Researcher: The target is a bacterial plasmid stabilization protein, and the surface our binder faces poses a mixed problem. It is crowded with arginines and lysines, which call for negative charge, yet phenylalanine and tyrosine side chains sit among them and offer little to a charged group. A binder has to answer both. Here are the two chains, the second being a 93-residue minibinder.

Target: MISLPHYTTQAAEDLKRIEKMTAQRILDKVDFYCRQSNPLHYAKKLTNFSGGRYRFRVGDYRVIFDLDERGNIIILVILTVRHRREAYD

Starting binder: MSEREKKKLEAYEAFKELLKEKGLDAAEVYLVPKGLIIYVPHEEKGMVQRIDAEDLEEDTVEELVFDLRNAIDAGDYPDGYSYEEALEEVKNQ

Modeller: One caution covers everything that follows: the structures are predicted, and the labels of better or worse binding come from interface scores computed on them, not from measurement.

Researcher: Take R50Y/F66V/D79E first. Binder R50, on strand 3, pairs its charge with the target's D60, and its backbone hydrogen-bonds to R57. Binder F66, on helix 3, packs against H41, Y42 and A43. Binder D79, in a loop, has a salt bridge with R25 but lies close to E19, a like charge. Might this mutant be expected to bind the target more poorly?

Modeller: Yes, much poorer binding is expected, so the start remains the running best. The prediction no longer places the binder reliably, which leaves no new contacts to read. Tyrosine cannot replace arginine's positive charge beside D60, and valine is smaller than phenylalanine, but three mutations arrive together and none can be singled out.

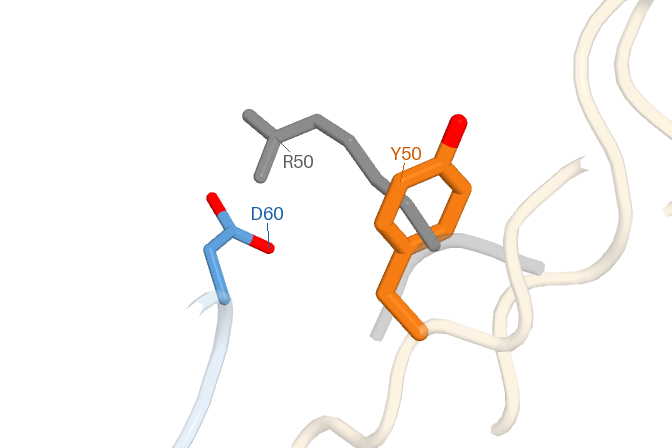
Close-up of R50Y by the target's D60, with the old side chain gray, the new one orange and the target's residues blue. Dashes in these pictures mark polar contacts in a single prediction; the text counts only contacts that most of the models share.

Researcher: Next, E63D/P78G/D79N on the starting design. Binder E63, on helix 3, packs on the target's K44 and forms a salt bridge with it. P78, in the loop after that helix, packs on R25, and D79 sits between R25 and E19 as before. Does the mutant gain or lose affinity compared with the running best?

Modeller: It is predicted to gain affinity, and it becomes the running best. D63 keeps both contacts with K44. G78 has no lasting contact with the target, while N79 still packs on R25. Asparagine gives up a salt bridge but also removes the like charge near E19, which may help. The mutations aren't tested separately, so the credit stays shared.

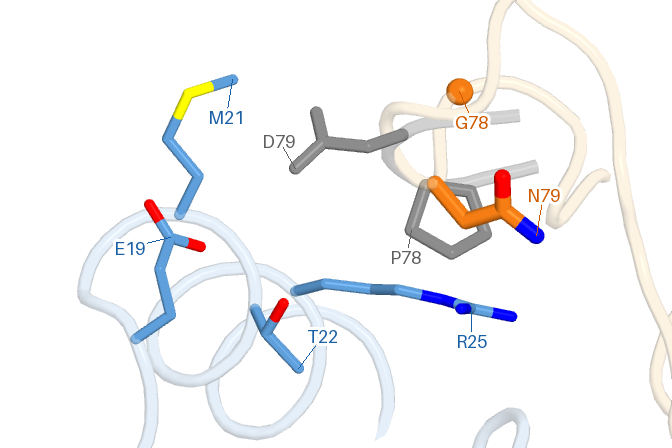
Close-up of P78G and D79N, with the target's E19, M21, T22 and R25.

Researcher: Now D55N alone. In the running best, binder D55 on helix 2 has salt bridges with the target's R57 and R62. Weaker or stronger?

Modeller: Weaker, by prediction, and the mutation is not kept. N55 only grazes R57 and V81. Asparagine is close to aspartate in size but carries no charge, so the likely loss is the pairing with the two arginines.

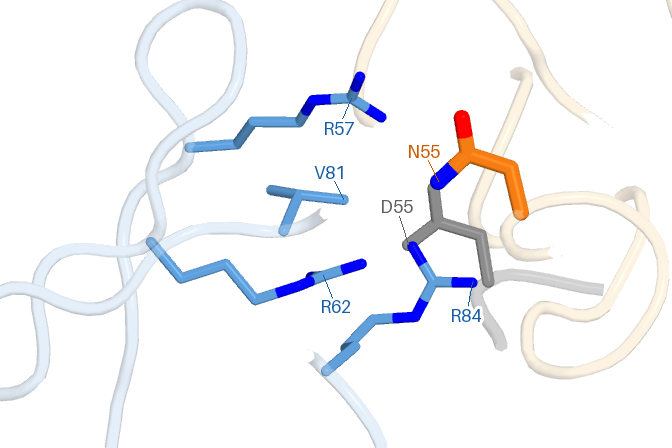
Close-up of D55N, with the target's R57, R62, V81 and R84.

Researcher: Then F66W, also alone. Binder F66 now packs on the target's Y42, A43 and K44. Tryptophan is aromatic too, only larger. Might it be expected to bind more poorly?

Modeller: Yes, far more poorly, and F66 stays. The model finds no dependable placement for this mutant. Since the aromatic character is retained, the extra bulk is the likelier problem, though without a trustworthy pose that is only an inference.

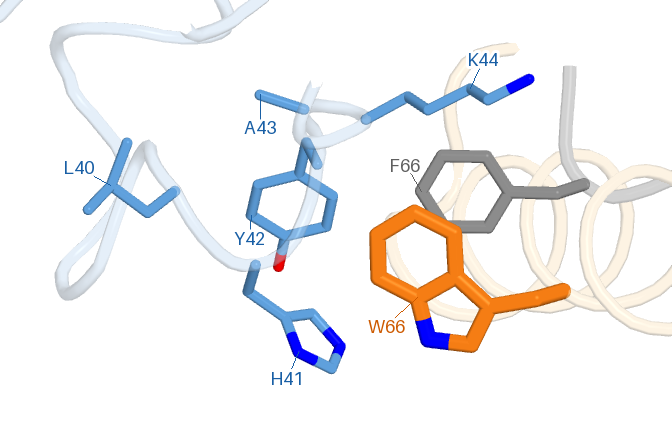
Close-up of F66W, with the target's L40, H41, Y42, A43 and K44.

Researcher: What about F66Y? The ring stays nearly the same size, against the same Y42, A43 and K44 of the target, and gains a hydroxyl. Is affinity gained or lost?

Modeller: Lost, and by a large margin in the prediction, so the running best is unchanged. Again the complex is not placed with confidence. The hydroxyl is the only difference, so this spot seems not to tolerate the added polar group.

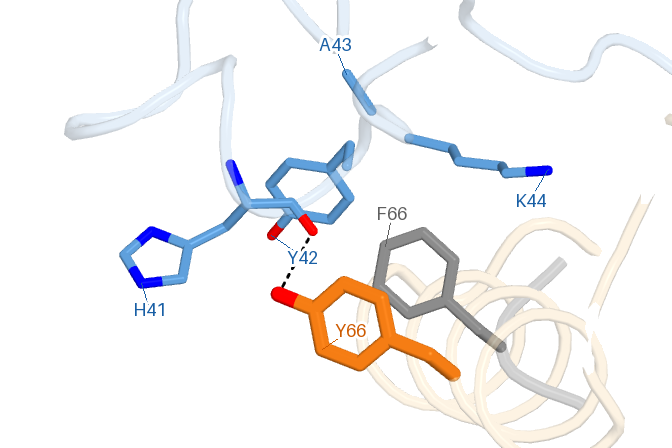
Close-up of F66Y, with the target's H41, Y42, A43 and K44.

Researcher: Consider E58F/N79H. Binder E58, on helix 2, forms a salt bridge with the target's R62, and loop residue N79 packs on R25. Weaker or stronger with both mutations?

Modeller: Weaker is the expectation, and neither is carried forward. F58 finds no stable partner on the target, and H79 makes only slight contact with R25. Phenylalanine cannot pair with an arginine as glutamate does, which may account for part of the loss, but the pair of mutations is not separated.

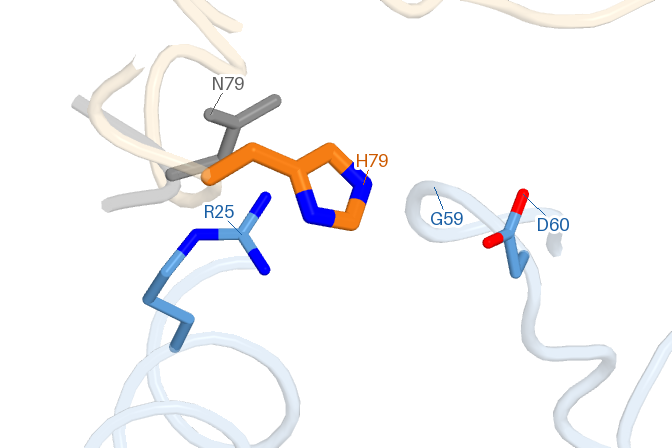
Close-up of N79H, with the target's R25, G59 and D60.

Researcher: R50Q/F66N returns to two earlier positions. Binder R50 still has its salt bridge and packing with the target's D60 and its backbone hydrogen bond to R57, though it now sits near R82, a like charge. F66 packs on Y42, A43 and K44. Might this mutant bind more poorly?

Modeller: Yes, much more poorly by prediction, and the running best stands. No reliable pose emerges. Glutamine would ease the repulsion from R82 but also gives up the attraction to D60, and asparagine puts a small polar group where a nonpolar ring was. Which matters more can't be told from this mutant.

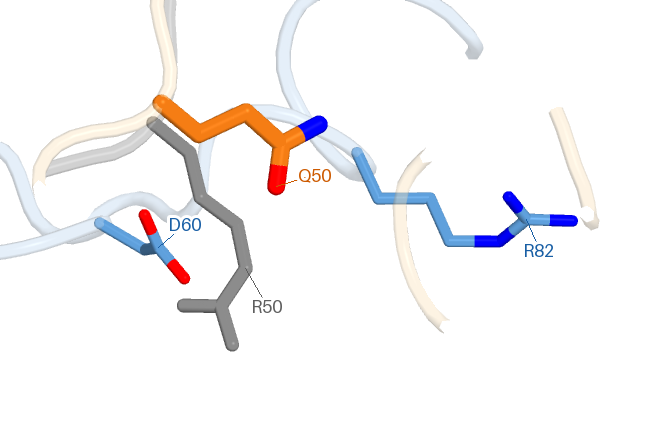
Close-up of R50Q, with the target's D60 and R82.

Researcher: N70D is a single mutation in the middle of helix 3. The side chain of binder N70 hydrogen-bonds to the backbone of the target's Y42 and packs on that residue. Does swapping in a negative charge gain or lose affinity?

Modeller: It loses a great deal of predicted affinity, so N70 is retained. The binder settles in a different pose, where D70 packs on R25 and forms a salt bridge with it. The new charge probably favors that arginine over the old contact at Y42, a reminder that an added salt bridge need not mean a better interface.

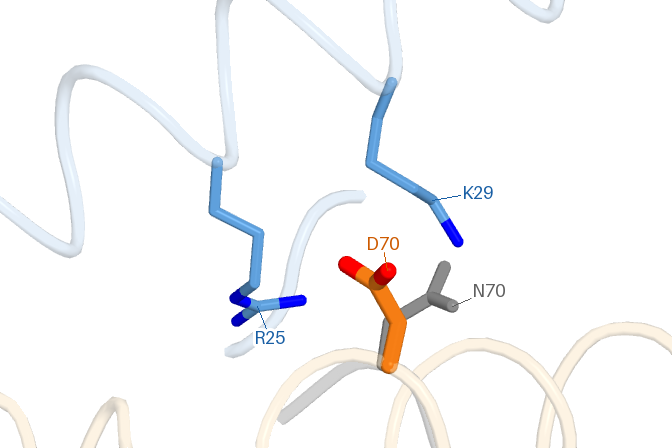
Close-up of N70D, with the old binder laid onto the new pose beside the target's R25 and K29.

Researcher: D52S, then. Binder D52 is in a loop. In the starting design it paired with the target's R84, but in the running best it merely brushes V81. Weaker or stronger?

Modeller: Stronger, according to the prediction, and D52S joins the running best. S52 makes the same faint contact with V81, so the contacts don't explain the gain. They show only that the aspartate had no salt bridge left to lose.

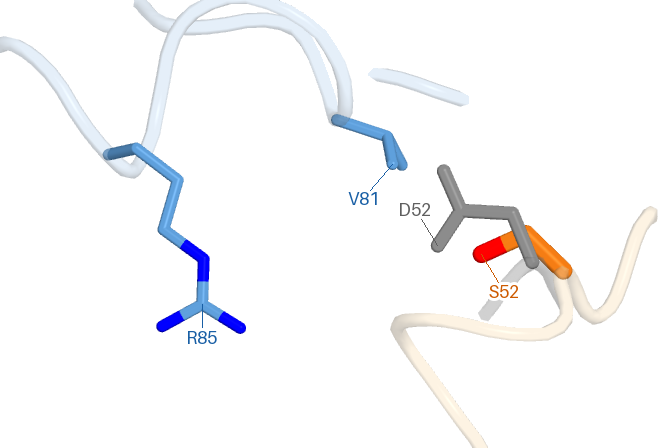
Close-up of D52S, with the target's V81 and R85.

Researcher: Now F66S/A71V/N79R. Binder F66 packs on the target's H41, Y42, A43 and K44. A71, also on helix 3, lightly touches Y33, and N79 hydrogen-bonds to T22. Might this one be expected to bind more poorly?

Modeller: Yes, far more poorly, and none of the three is kept. The predicted placement can't be trusted. Serine is small and polar, a poor stand-in for a phenylalanine ring, and R79 would bring positive charge towards R25. Both are plausible causes, but the mutant doesn't separate them from A71V.

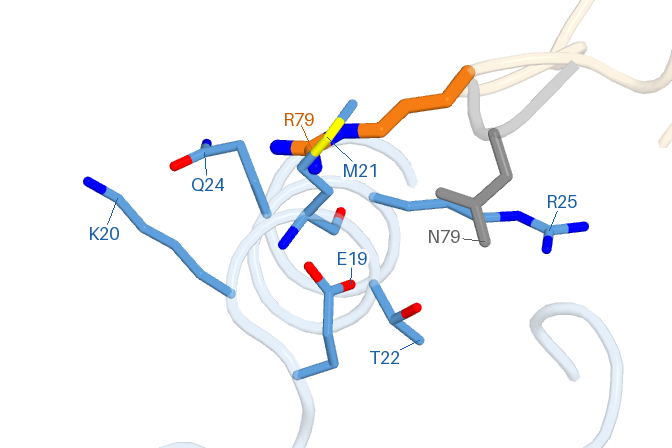
Close-up of N79R, with the variant laid onto the earlier design's pose near the target's E19, K20, M21, T22, Q24 and R25.

Researcher: D67T is a single mutation. Binder D67, on helix 3, has salt bridges with the target's R55 and R57 and packs on R57. Is affinity gained or lost?

Modeller: Lost, with a large drop predicted, so D67 remains. The mutant gives no reliable pose. Threonine has no charge to set against two arginines, which is the simplest reading.

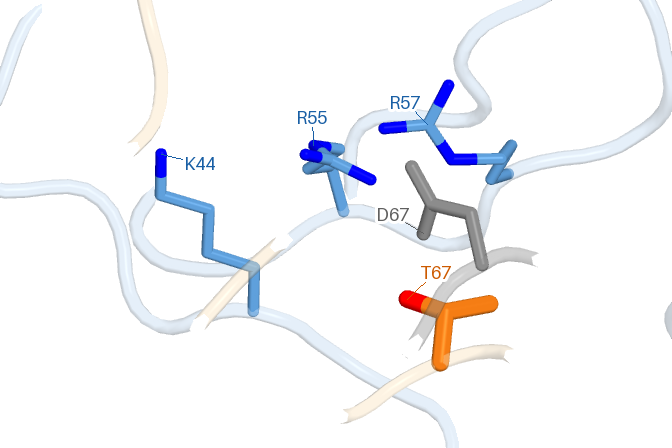
Close-up of D67T, with the target's K44, R55 and R57.

Researcher: D63T/A74W/N79E changes both ends of that helix and the loop after it. Binder D63 packs on and pairs with the target's K44. A74 packs on F32 and Y33, with its backbone hydrogen-bonded to K29. N79 hydrogen-bonds to T22. Weaker or stronger?

Modeller: Much weaker, by prediction, and the running best holds. Once more no dependable pose results. Threonine drops the charge facing K44, tryptophan is far bulkier than the alanine it replaces, and glutamate restores a negative charge near E19. Any of these could hurt, and they can't be ranked.

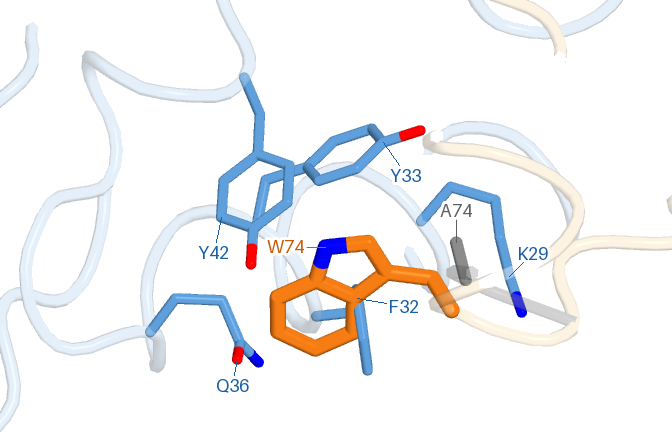
Close-up of A74W, with the variant laid onto the earlier design's pose near the target's K29, F32, Y33, Q36 and Y42.

Researcher: L64N/F66V pairs two helix 3 positions. Binder L64 only skims the target's R57, while F66 packs on H41, Y42, A43 and K44. Might the mutant bind more poorly?

Modeller: Yes, far poorer binding is expected, and neither mutation is adopted. N64 gains a hydrogen bond to R57, but V66 has no steady contact with the target. Elsewhere, N70 loses its hydrogen bonds to Y33 and Y42, and A74 loses its own to K29. Valine's smaller, non-aromatic side chain probably fills the spot badly, though L64N may contribute.

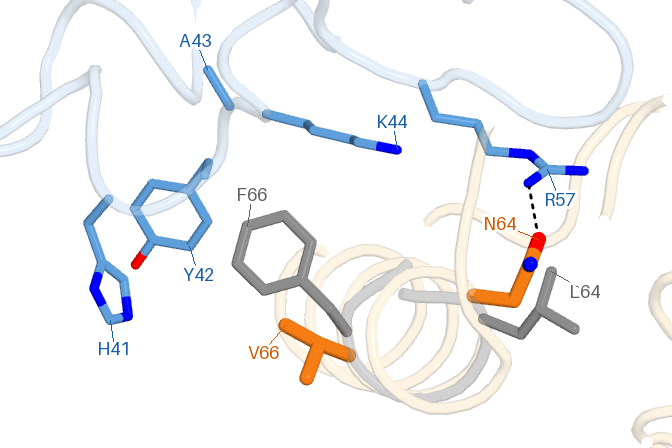
Close-up of L64N and F66V, with the target's H41, Y42, A43, K44 and R57.

Researcher: R50Q now comes alone. Binder R50 has its salt bridge with the target's D60 and its backbone hydrogen bond to R57. Does the mutant gain or lose affinity?

Modeller: It loses affinity, and the predicted drop is large, so R50 stays. Q50 keeps the backbone hydrogen bond to R57 but not the salt bridge, and N70 loses its contacts with Y33. This isolates the side chain: the positive charge facing D60 appears to be what matters.

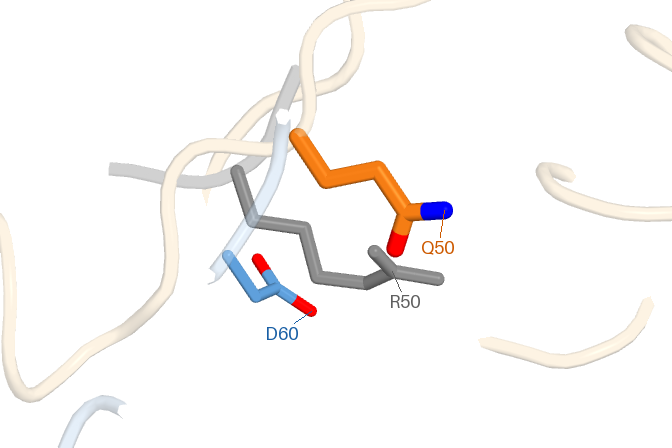
Close-up of R50Q, with the target's D60.

Researcher: E58K/D67N/D76E touches three acidic positions. Binder E58 now pairs with the target's R84 and R85, D67 with R55 and R57, and loop residue D76 with R25 while packing on K29. Weaker or stronger?

Modeller: Much weaker in the prediction, and all three are dropped. The binder is not placed with confidence. Lysine would set positive charge against arginines, and asparagine removes D67's charge. D76E keeps the charge on a longer side chain, and its own effect stays hidden.

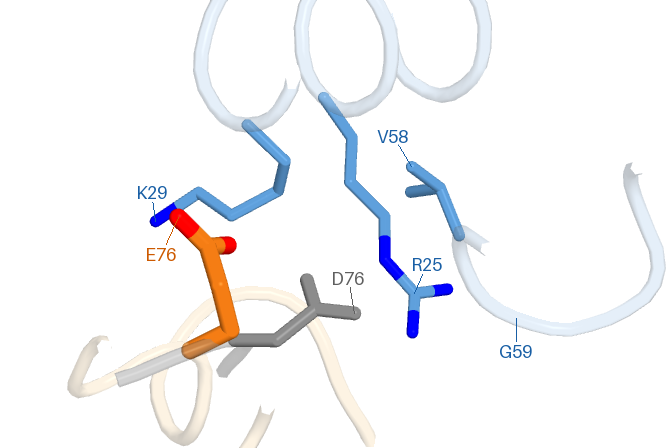
Close-up of D76E, with the variant laid onto the earlier design's pose near the target's R25, K29, V58 and G59.

Researcher: Q49F/D73F puts in two phenylalanines. Binder Q49, on strand 3, lightly touches the target's R57 and G59, and D73, on helix 3, lightly touches F32. Might the mutant be expected to bind more poorly?

Modeller: No; it should bind better, and it becomes the running best. F73 packs on F32, Q36 and Y42, F49 packs on R57, and D76 gains a hydrogen bond to the backbone of G59. An aromatic ring suits the neighborhood of F32 and Y42 better than a carboxylate does, which probably helps, but the two mutations share the credit.

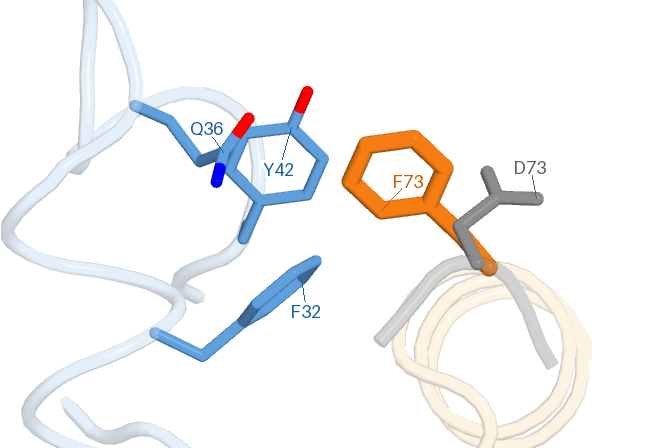
Close-up of D73F, with the target's F32, Q36 and Y42.

Researcher: E57K reverses a charge on helix 2, where binder E57 has no steady contact with the target. Is affinity gained or lost?

Modeller: Neither; predicted affinity is conserved, and the running best is left as it is. K57 finds no steady contact either, so a neutral result is unsurprising.

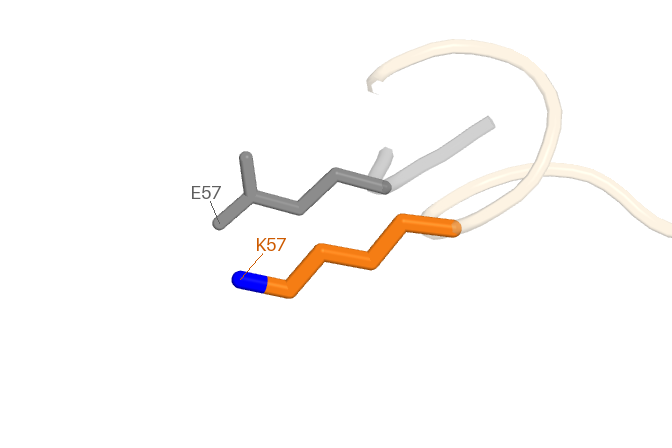
Close-up of E57K, with no target residue close enough to be drawn.

Researcher: E54Y/E57K adds a tyrosine one helical turn earlier. Binder E54 makes faint contact with the target's V81, R82, H83 and E86, and E57 still has no partner. Weaker or stronger?

Modeller: Neither, by prediction, and the running best is not replaced. Y54 and K57 both pack on Y88, yet these new contacts bring no net gain. Why they don't is not clear from the contacts.

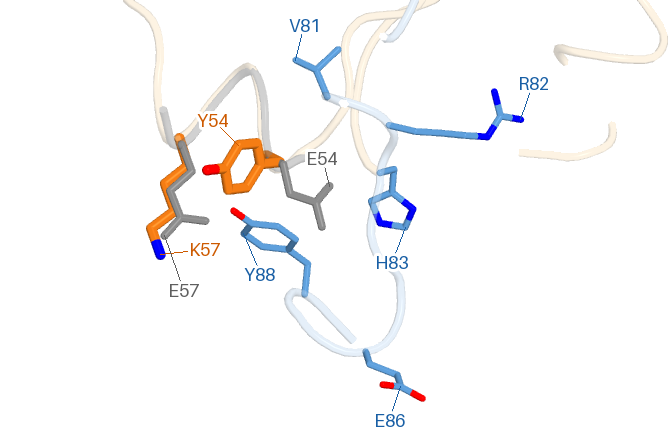
Close-up of E54Y and E57K, with the target's V81, R82, H83, E86 and Y88.

Researcher: Which design comes out on top, then?

Modeller: The one carrying Q49F, D52S, E63D, D73F, P78G and D79N. It is predicted to bind far better than the start.

Final binder: MSEREKKKLEAYEAFKELLKEKGLDAAEVYLVPKGLIIYVPHEEKGMVFRISAEDLEEDTVEDLVFDLRNAIFAGDYGNGYSYEEALEEVKNQ

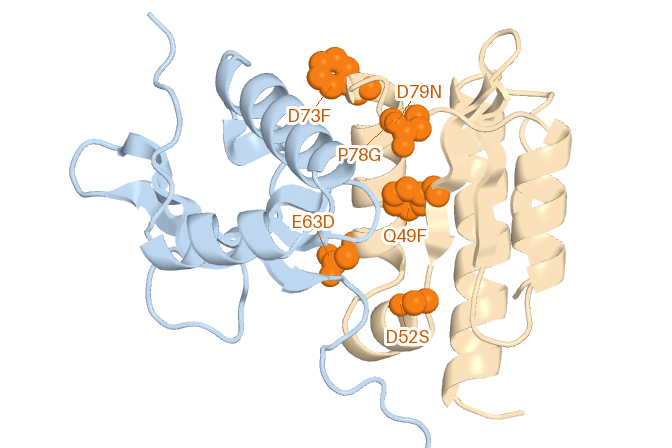
The whole final complex, with the target pale blue, the binder pale orange and the side chains that differ from the start as orange spheres.

Researcher: So what does this target want from a binder?

Modeller: The predictions favor a negative charge wherever the binder meets the target's arginines and lysines. D67 faces R55 and R57, and D55 faces R57; each weakens when it alone is made neutral. D63 pairs with K44, E58 with R62 and D76 with R25, but their replacements were tried only in company, so their individual weight is less certain. The exception is R50, which needs its positive charge for the target's D60.

Researcher: And the nonpolar part?

Modeller: Position 66 wants phenylalanine itself. Tryptophan and tyrosine each fail alone, and valine, asparagine and serine fail in combinations. F73 seems well matched to F32 and Y42, with F49 on R57 as its untested partner in the gain. N70 should stay asparagine for its contact with Y42, and A74 is probably best left small beside F32 and Y33.

Researcher: What should be avoided?

Modeller: Neutralizing the acids that face arginine, resizing or adding polarity to F66, and counting new contacts as progress: N70D gains a salt bridge and is predicted to be far worse, while E54Y/E57K gains packing and goes nowhere. At position 79, asparagine belongs to the best design, while histidine, arginine and glutamate appear only in mutants that fall behind, always alongside other mutations. Position 57 looks free to vary, at least between glutamate and lysine.